The bAvd-like domain-containing protein from bacteria poses a mixed chemical problem: a binder must cover leucines and aromatic rings on helices and loops while accommodating the charged side chains among them. Every structure and binding outcome here is computed, and none is measured.

Target sequence: MNNDFTQNLPIVQRIYGFYKTFHSYLGKFPKSEKYTLGQTIESNTLKMLEEILLVGNSSIDPSLKKDKLILASSKLDLIKLLIRLSYDIKAIDQKGYIALEEMLQEIGKMLGGWIRSIKV

Starting nanobody: QVQLQESGGGLVQAGGSLKLSCTASGLTGYILVAGWFRQIARKKREFVASIANSDGSTNYLDSVKGRFIISRDDAKNTLYLQMNSLKPEDTAVYYCAAVLLEYGSDSLTLSEYWGQGTQVTVSS

Backbone model:
């Protein structure tokens, strides 16, 4: 009942799902990449989720909301790159890469649509 | 186990100021965002202000922008709302809330916690 911060934001559940899935793969990262590349992916995912939660359940200036969502989109772009890098250096296998990429593409579609829907 | 407790509410004259506090105990996870909501009688709770954990970015309801300041003291696990230039329409029960990413033995959970609320009454 007290979900006013997170309710009605399907993208929050998608980002949370991605984080949860990535965290399960992180346990299998080589030690040399776990605390660098892996940690960077987790950190940027949490920052993206925070940015979404800041604007998602409030009535704020549309221009400001759009700017904050564009920042979240920039973090998504970085996360996509780092997941591809994780696959290229074999920190995750092909199955993991495909699963994570599909999640990120879905988040991207949701975020892009949200940004386009904001009239400034 | 996570508990949020508000304090600092009360009766104040229009144009006056109040500072609300919200102290967290039993924290077992990563706070993503924290904020303040208010409930004016017989209305849905409305967002007032929020602050992100990682960089301190803030957001405000338009009608309180410039009058209210959200802040936090990480050492005390305390969230504040400084309310200035108060108007009778600011009269409400004010709630603090936080969204946490919690690490359990078997799970990772996204959770919302809410305080019990503190009454702010602004007289004309």
């Amino acid at each position: 009942m007290n979900n006013d911060f997170t309710q009605n934001l399907p993208i929050v559940q998608r980002i949370y799902g991605f984080y949860k899935t990535f965290h399960s793969y992180l346990g299998k990262f080589p030690k040399s990449e776990k605390y660098t590349l892996g940690q960077t992916i987790e950190s940027n995912t949490l920052k993206m989720l925070e940015e979404i939660l800041l604007v998602g359940n409030s009535s704020i200036d549309p221009s400001l909301k759009k700017d904050k969502l564009i920042l979240a989109s920039s973090k998504l772009d970085l996360i996509k790159l780092l997941i591809r890098l994780s696959y290229d250096i074999k920190a995750i296998d092909q199955k993991g890469y495909i699963a994570l990429e599909e999640m990120l593409q879905e988040i991207g579609k949701m975020l892009g649509g949200w940004i386009r829907s904001i009239k400034v | 186990q996570v508990q949020l407790q508000e304090s600092g509410g009360g009766l104040v004259q229009a144009g006056g100021s109040l500072k609300l506090s919200c102290t967290a105990s039993g924290l077992t996870g990563y706070i993503l965002v924290a904020g303040w909501f208010r409930q004016i009688a017989r209305k849905k709770r409305e967002f007032v202000a929020s602050i992100a954990n990682s960089d301190g970015s803030t957001n405000y309801l338009d009608s309180v922008k410039g009058r209210f300041i959200i802040s936090r003291d990480d050492a005390k696990n305390t969230l504040y709302l400084q309310m200035n230039s108060l108007k009778p329409e600011d009269t409400a029960v004010y709630y603090c809330a936080a969204v946490l990413l919690e690490y359990g033995s078997d799970s990772l959970t996204l959770s919302e916690y809410w305080g019990q609320g503190t009454q702010v009454t602004v007289s004309s």

Numbering runs sequentially along each chain, without an antibody scheme. Each step mutates the baseline, the best binder so far.

The first step makes I51V in CDR2, where isoleucine grazes target L54. Computationally, the mutant binds comparably to the baseline, which is retained. Valine also grazes that leucine, suggesting that the missing methyl group matters little.

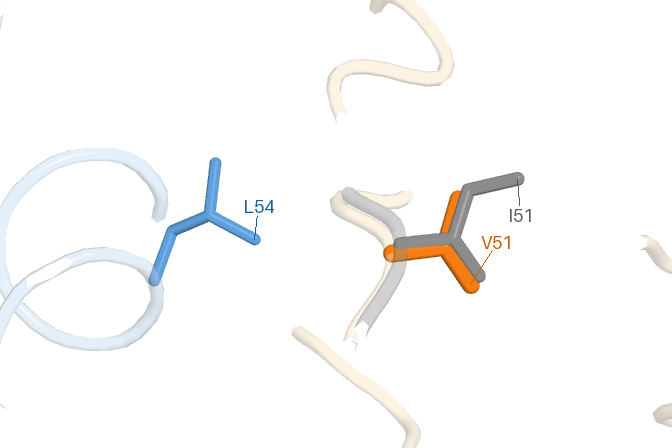
I51V beside target L54, with the old side chain gray, the new one orange and the target blue. Throughout, dashed lines are the polar contacts of just the one model drawn; only those that persist from model to model count as bonds in the text.

N53Q+E112W changes a CDR2 asparagine near target E50 and a CDR3 glutamate that hydrogen-bonds to the backbone of target D4, F5 and T6. With this pair included, the binder is predicted to fall far below the baseline. No reliable pose emerges. Tryptophan may suit that backbone poorly, although its effect is not isolated.

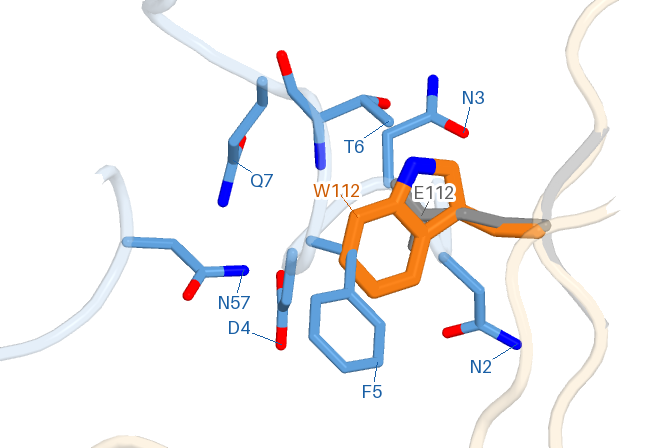
E112W laid onto the earlier pose, beside target N2 through Q7.

N59D+E112L replaces the same glutamate and a CDR2 asparagine that bonds to the target's L54 backbone and touches its I60. In their presence, predicted binding is greatly diminished. The pose is again uncertain. Leucine cannot form the glutamate's hydrogen bonds, but the added aspartate charge could also contribute.

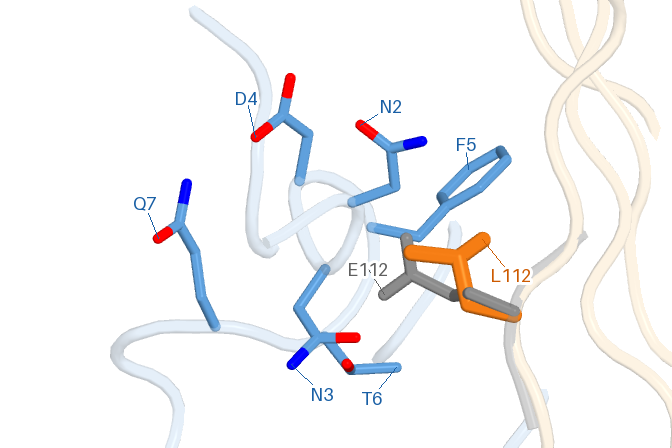
E112L laid onto the earlier pose, beside target N2 through Q7.

A52R+L108I alters a CDR2 alanine against target L54 and a CDR3 leucine against target Y19 and K20. Essentially no effect on affinity is expected, and the baseline stands. Arginine forms salt bridges with target E50 and E51, and isoleucine reaches target H23. Binder S54 loses its backbone bond to target E50, so gains and losses may cancel.

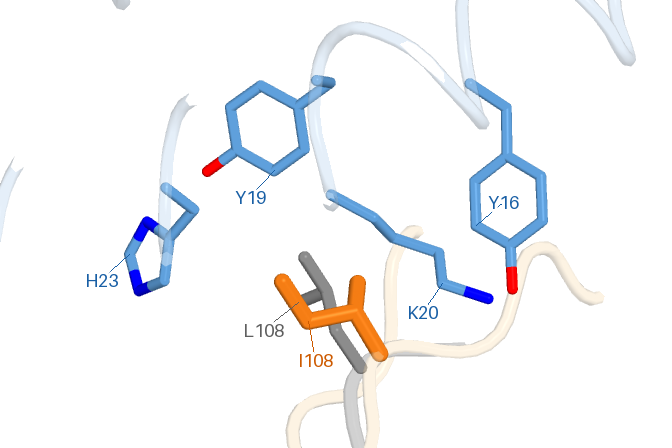
L108I among target Y16, Y19, K20 and H23.

L101V+E112Q shortens a CDR3 leucine touching target Y16 and Y19 and neutralizes the glutamate beside target D4. The prediction is improved binding, and this becomes the baseline. Valine only brushes target Y19 and L46, while glutamine hydrogen-bonds to target D4 and the F5 backbone. Removing repulsion between acids while keeping a polar group is a plausible cause, though neither mutation is tested alone.

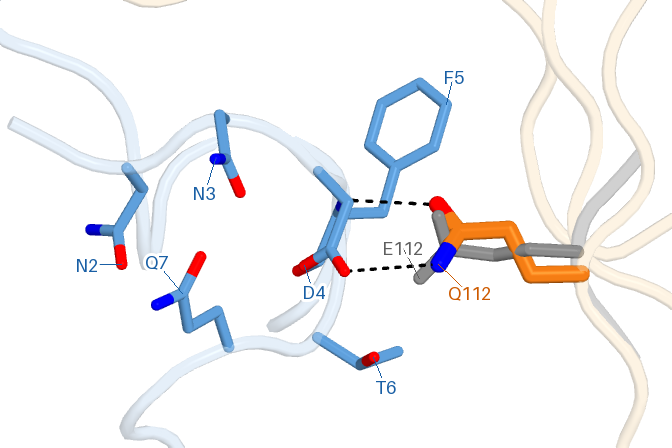
E112Q beside target N2 through Q7.

Y103W+L108G replaces a CDR3 tyrosine hydrogen-bonded to target Y19 and the leucine now lying against target Y19, K20 and H23. Computationally, this binder compares unfavorably with the baseline. Tryptophan contacts target Y19 and H23 without the hydrogen bond, and glycine keeps only a backbone bond to target Y16. Either loss could be responsible.

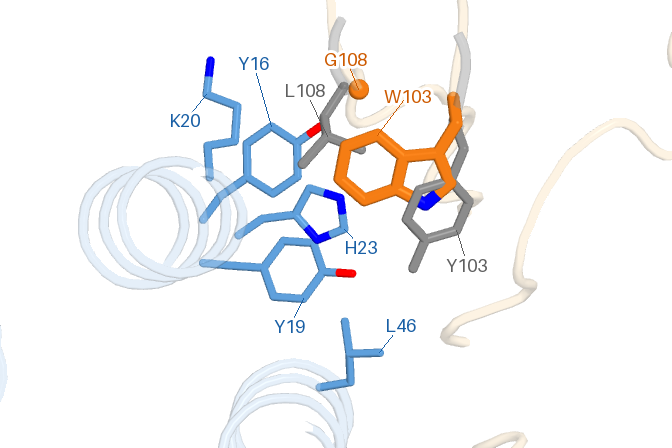
Y103W+L108G near target Y16, Y19, K20 and H23.

A52M+L108F enlarges that same leucine and the alanine, which now skims target E50 and L54. With both included, the binder is expected to underperform the baseline severely. Crowding is possible, but there is no dependable pose to show it.

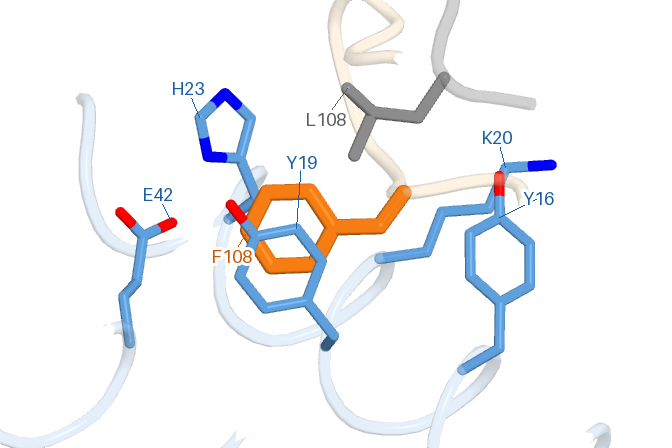
L108F laid onto the earlier pose, near target Y16, Y19, K20 and H23.

L108I next appears alone, at the contact with target Y19, K20 and H23. In its presence, modelled binding is enhanced, and it joins the baseline. Isoleucine touches the same residues and keeps the backbone bond to target Y16, so the contacts do not explain the gain. Its β-branching may steady the loop.

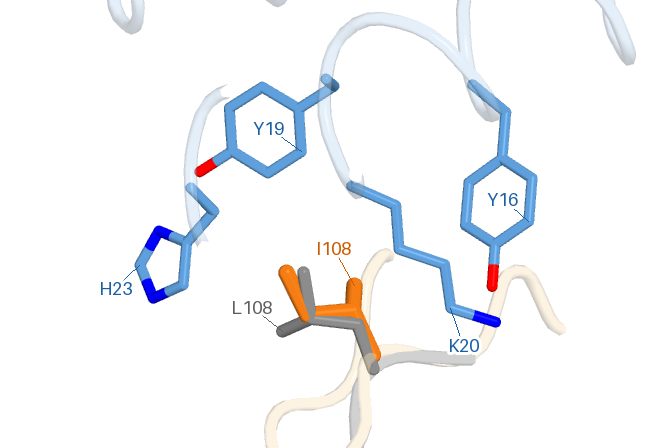
L108I against target Y16, Y19, K20 and H23.

G35D+L110P changes a CDR1 glycine close to target F5 and a CDR3 leucine resting on target Y16. The expected effect on affinity is strongly detrimental. Proline touches target V12 and Y16, aspartate finds no stable partner, and binder V33 loses target F5. A charge beside that ring may be costly, as may proline's backbone constraint.

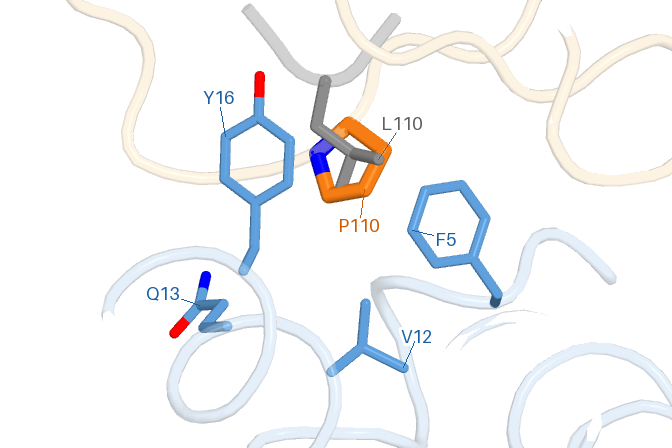
L110P near target F5, V12, Q13 and Y16.

Y30F+N53R alters a CDR1 tyrosine that touches target L46 and hydrogen-bonds to target E50, along with the asparagine near that acid. Predicted binding is much weaker than the baseline's. Phenylalanine keeps the leucine contact but lacks the bonding hydroxyl, and arginine forms no salt bridge. The acid probably loses a useful partner.

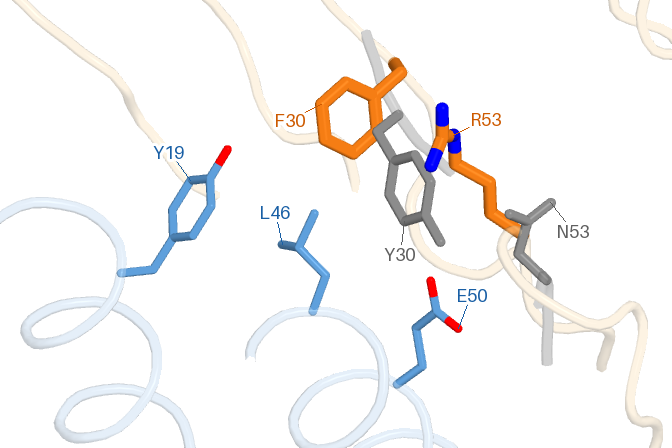
Y30F+N53R near target Y19, L46 and E50.

G35Y+S50L enlarges two neighbors of target F5: the glycine and a CDR2 serine that also bonds to the target's L54 backbone. Computationally, the pair binds far less favorably than the baseline. Tyrosine meets target F5 and leucine meets target L54, but the serine's bond disappears and binder V33 and F37 lose contacts, suggesting a displaced target loop.

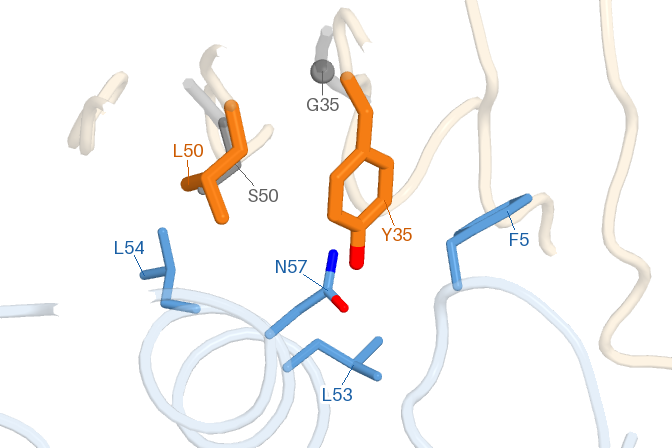
G35Y+S50L among target F5, L53, L54 and N57.

G35Y alone replaces the glycine bordering target F5. With it included, the binder is predicted to trail the baseline badly. Tyrosine contacts that ring and bonds to the target's L53 backbone, yet binder V33 again loses target F5, and binder F37 loses target N3 and D4. Glycine probably leaves room that this loop needs.

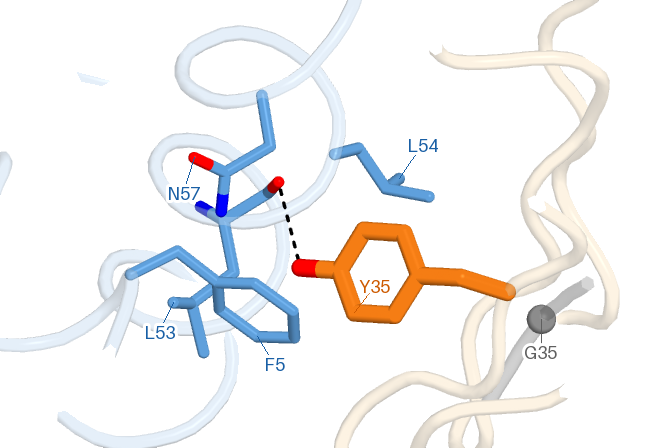
G35Y among target F5, L53, L54 and N57.

G35L+Y103V changes the same glycine and the tyrosine bonded to target Y19. In their presence, computed binding is sharply diminished. No trustworthy pose results, though crowding near target F5 and loss of the tyrosine's bond are both plausible.

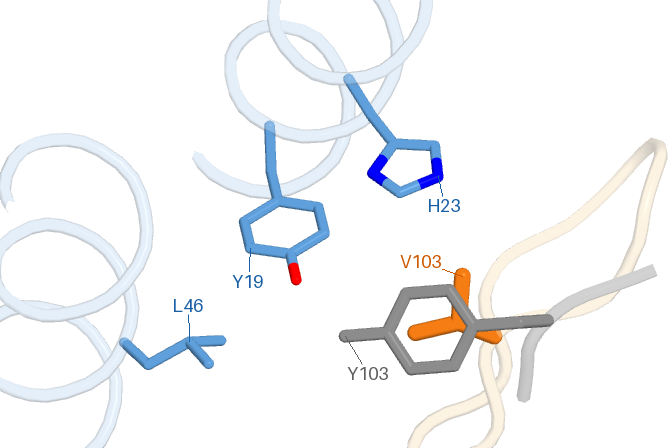
Y103V near target Y19, H23 and L46.

S57V+T109W replaces a CDR2 serine hydrogen-bonded to target K68 and a CDR3 threonine grazing target Y16. The predicted effect on affinity is very detrimental. Valine trades the lysine bond for contact with target L54, while tryptophan remains peripheral. Binder S50 and Q112 each lose a hydrogen bond too, which may add to the cost.

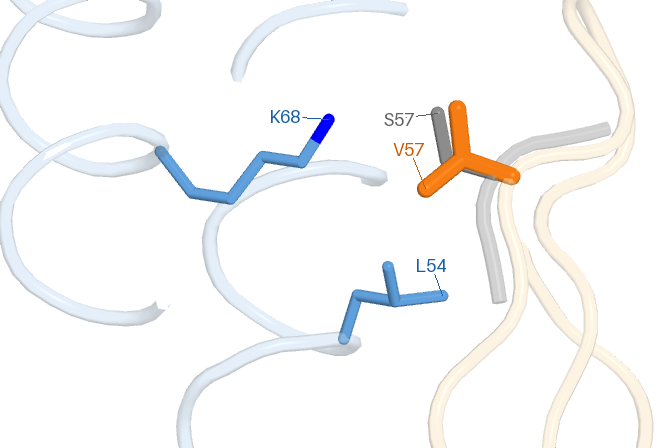
S57V near target L54 and K68.

A52S+T58S changes two CDR2 residues that lightly touch target L54, the alanine also bordering target E50. The prediction is weakened binding relative to the baseline. Binder S52 settles against that leucine, while binder S58 makes no steady contact. The cause may be indirect, since binder S50 and Q112 again lose hydrogen bonds.

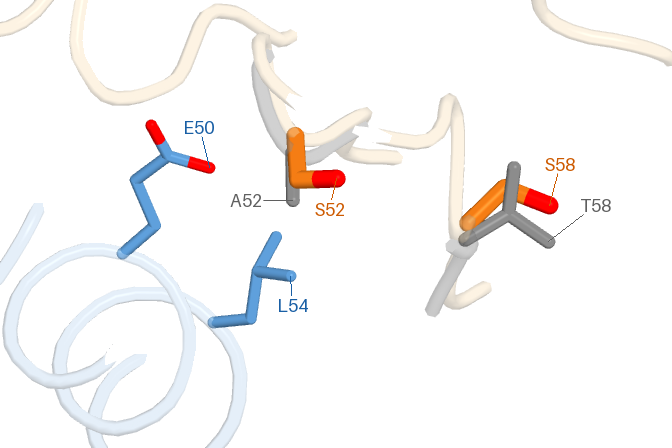
A52S+T58S near target E50 and L54.

S57R replaces only the serine bonded to target K68. Computationally, the mutant binds far worse than the baseline. Arginine gains a salt bridge to target E51 but brings positive charge near the lysine, and binder S50 loses its bond to the target backbone. Repulsion and lost hydrogen bonds likely outweigh the new pairing.

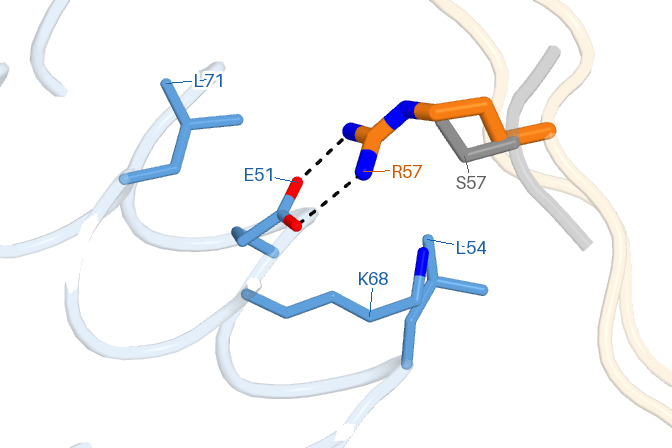
S57R among target E51, L54, K68 and L71.

Y30R+N59G replaces the tyrosine bonded to target E50 and the asparagine contacting target L54, S58 and I60. With both included, the binder is predicted to outbind the baseline, and both are kept. Arginine retains contact with target L46 and forms a salt bridge to target E50. Glycine gives up the asparagine's bonds but may make room for binder F47, which now touches target N57 and I60 and forms a backbone bond with target N2. Either mutation could supply the gain.

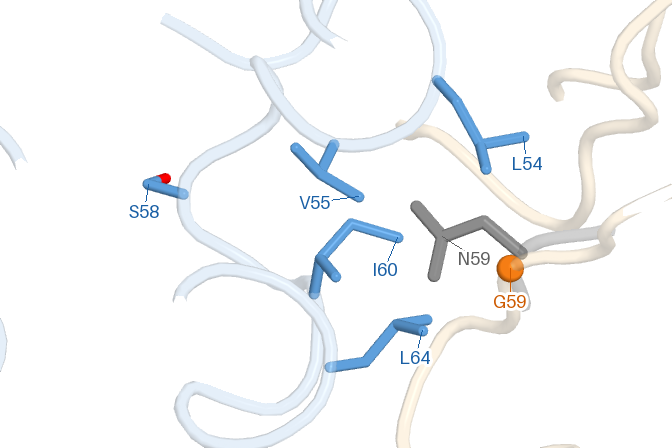
N59G near target L54, S58, I60 and L64.

The best design overall carries Y30R+N59G+L101V+L108I+E112Q. Its interface is modelled with confidence, and it is predicted to bind far better than the starting nanobody.

Final sequence: QVQLQESGGGLVQAGGSLKLSCTASGLTGRILVAGWFRQIARKKREFVASIANSDGSTGYLDSVKGRFIISRDDAKNTLYLQMNSLKPEDTAVYYCAAVLVEYGSDSITLSQYWGQGTQVTVSS

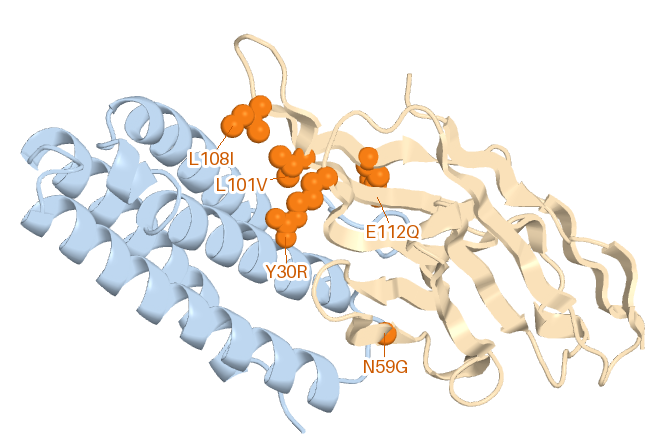
The final complex, with the target pale blue, the binder pale orange and the mutated side chains as orange spheres.

The predictions favor a binder that surrounds target F5 with V33, F37, S50, A97 and V99, leaves position 35 as glycine, and offers the adjoining target backbone a neutral hydrogen-bonding partner such as Q112. Along the helices, they favor nonpolar binder L32 against the target's leucines, with binder Y103, I108 and L110 covering the patch around target Y16 and Y19. The preference for isoleucine at 108 is the only gain traced to a single mutation.

The favored polar pairings are binder R30 and S54 with target E50, binder D55 and S57 with target K68, and binder S50 with the target's L54 backbone. The clearest things to avoid in the binder are bulk at 35 and positive charge at 57, even when they add contacts. Paired mutations also argue, less directly, against hydrophobic residues at 112, glycine or phenylalanine at 108, and removing the polar groups at 30, 57 or 103.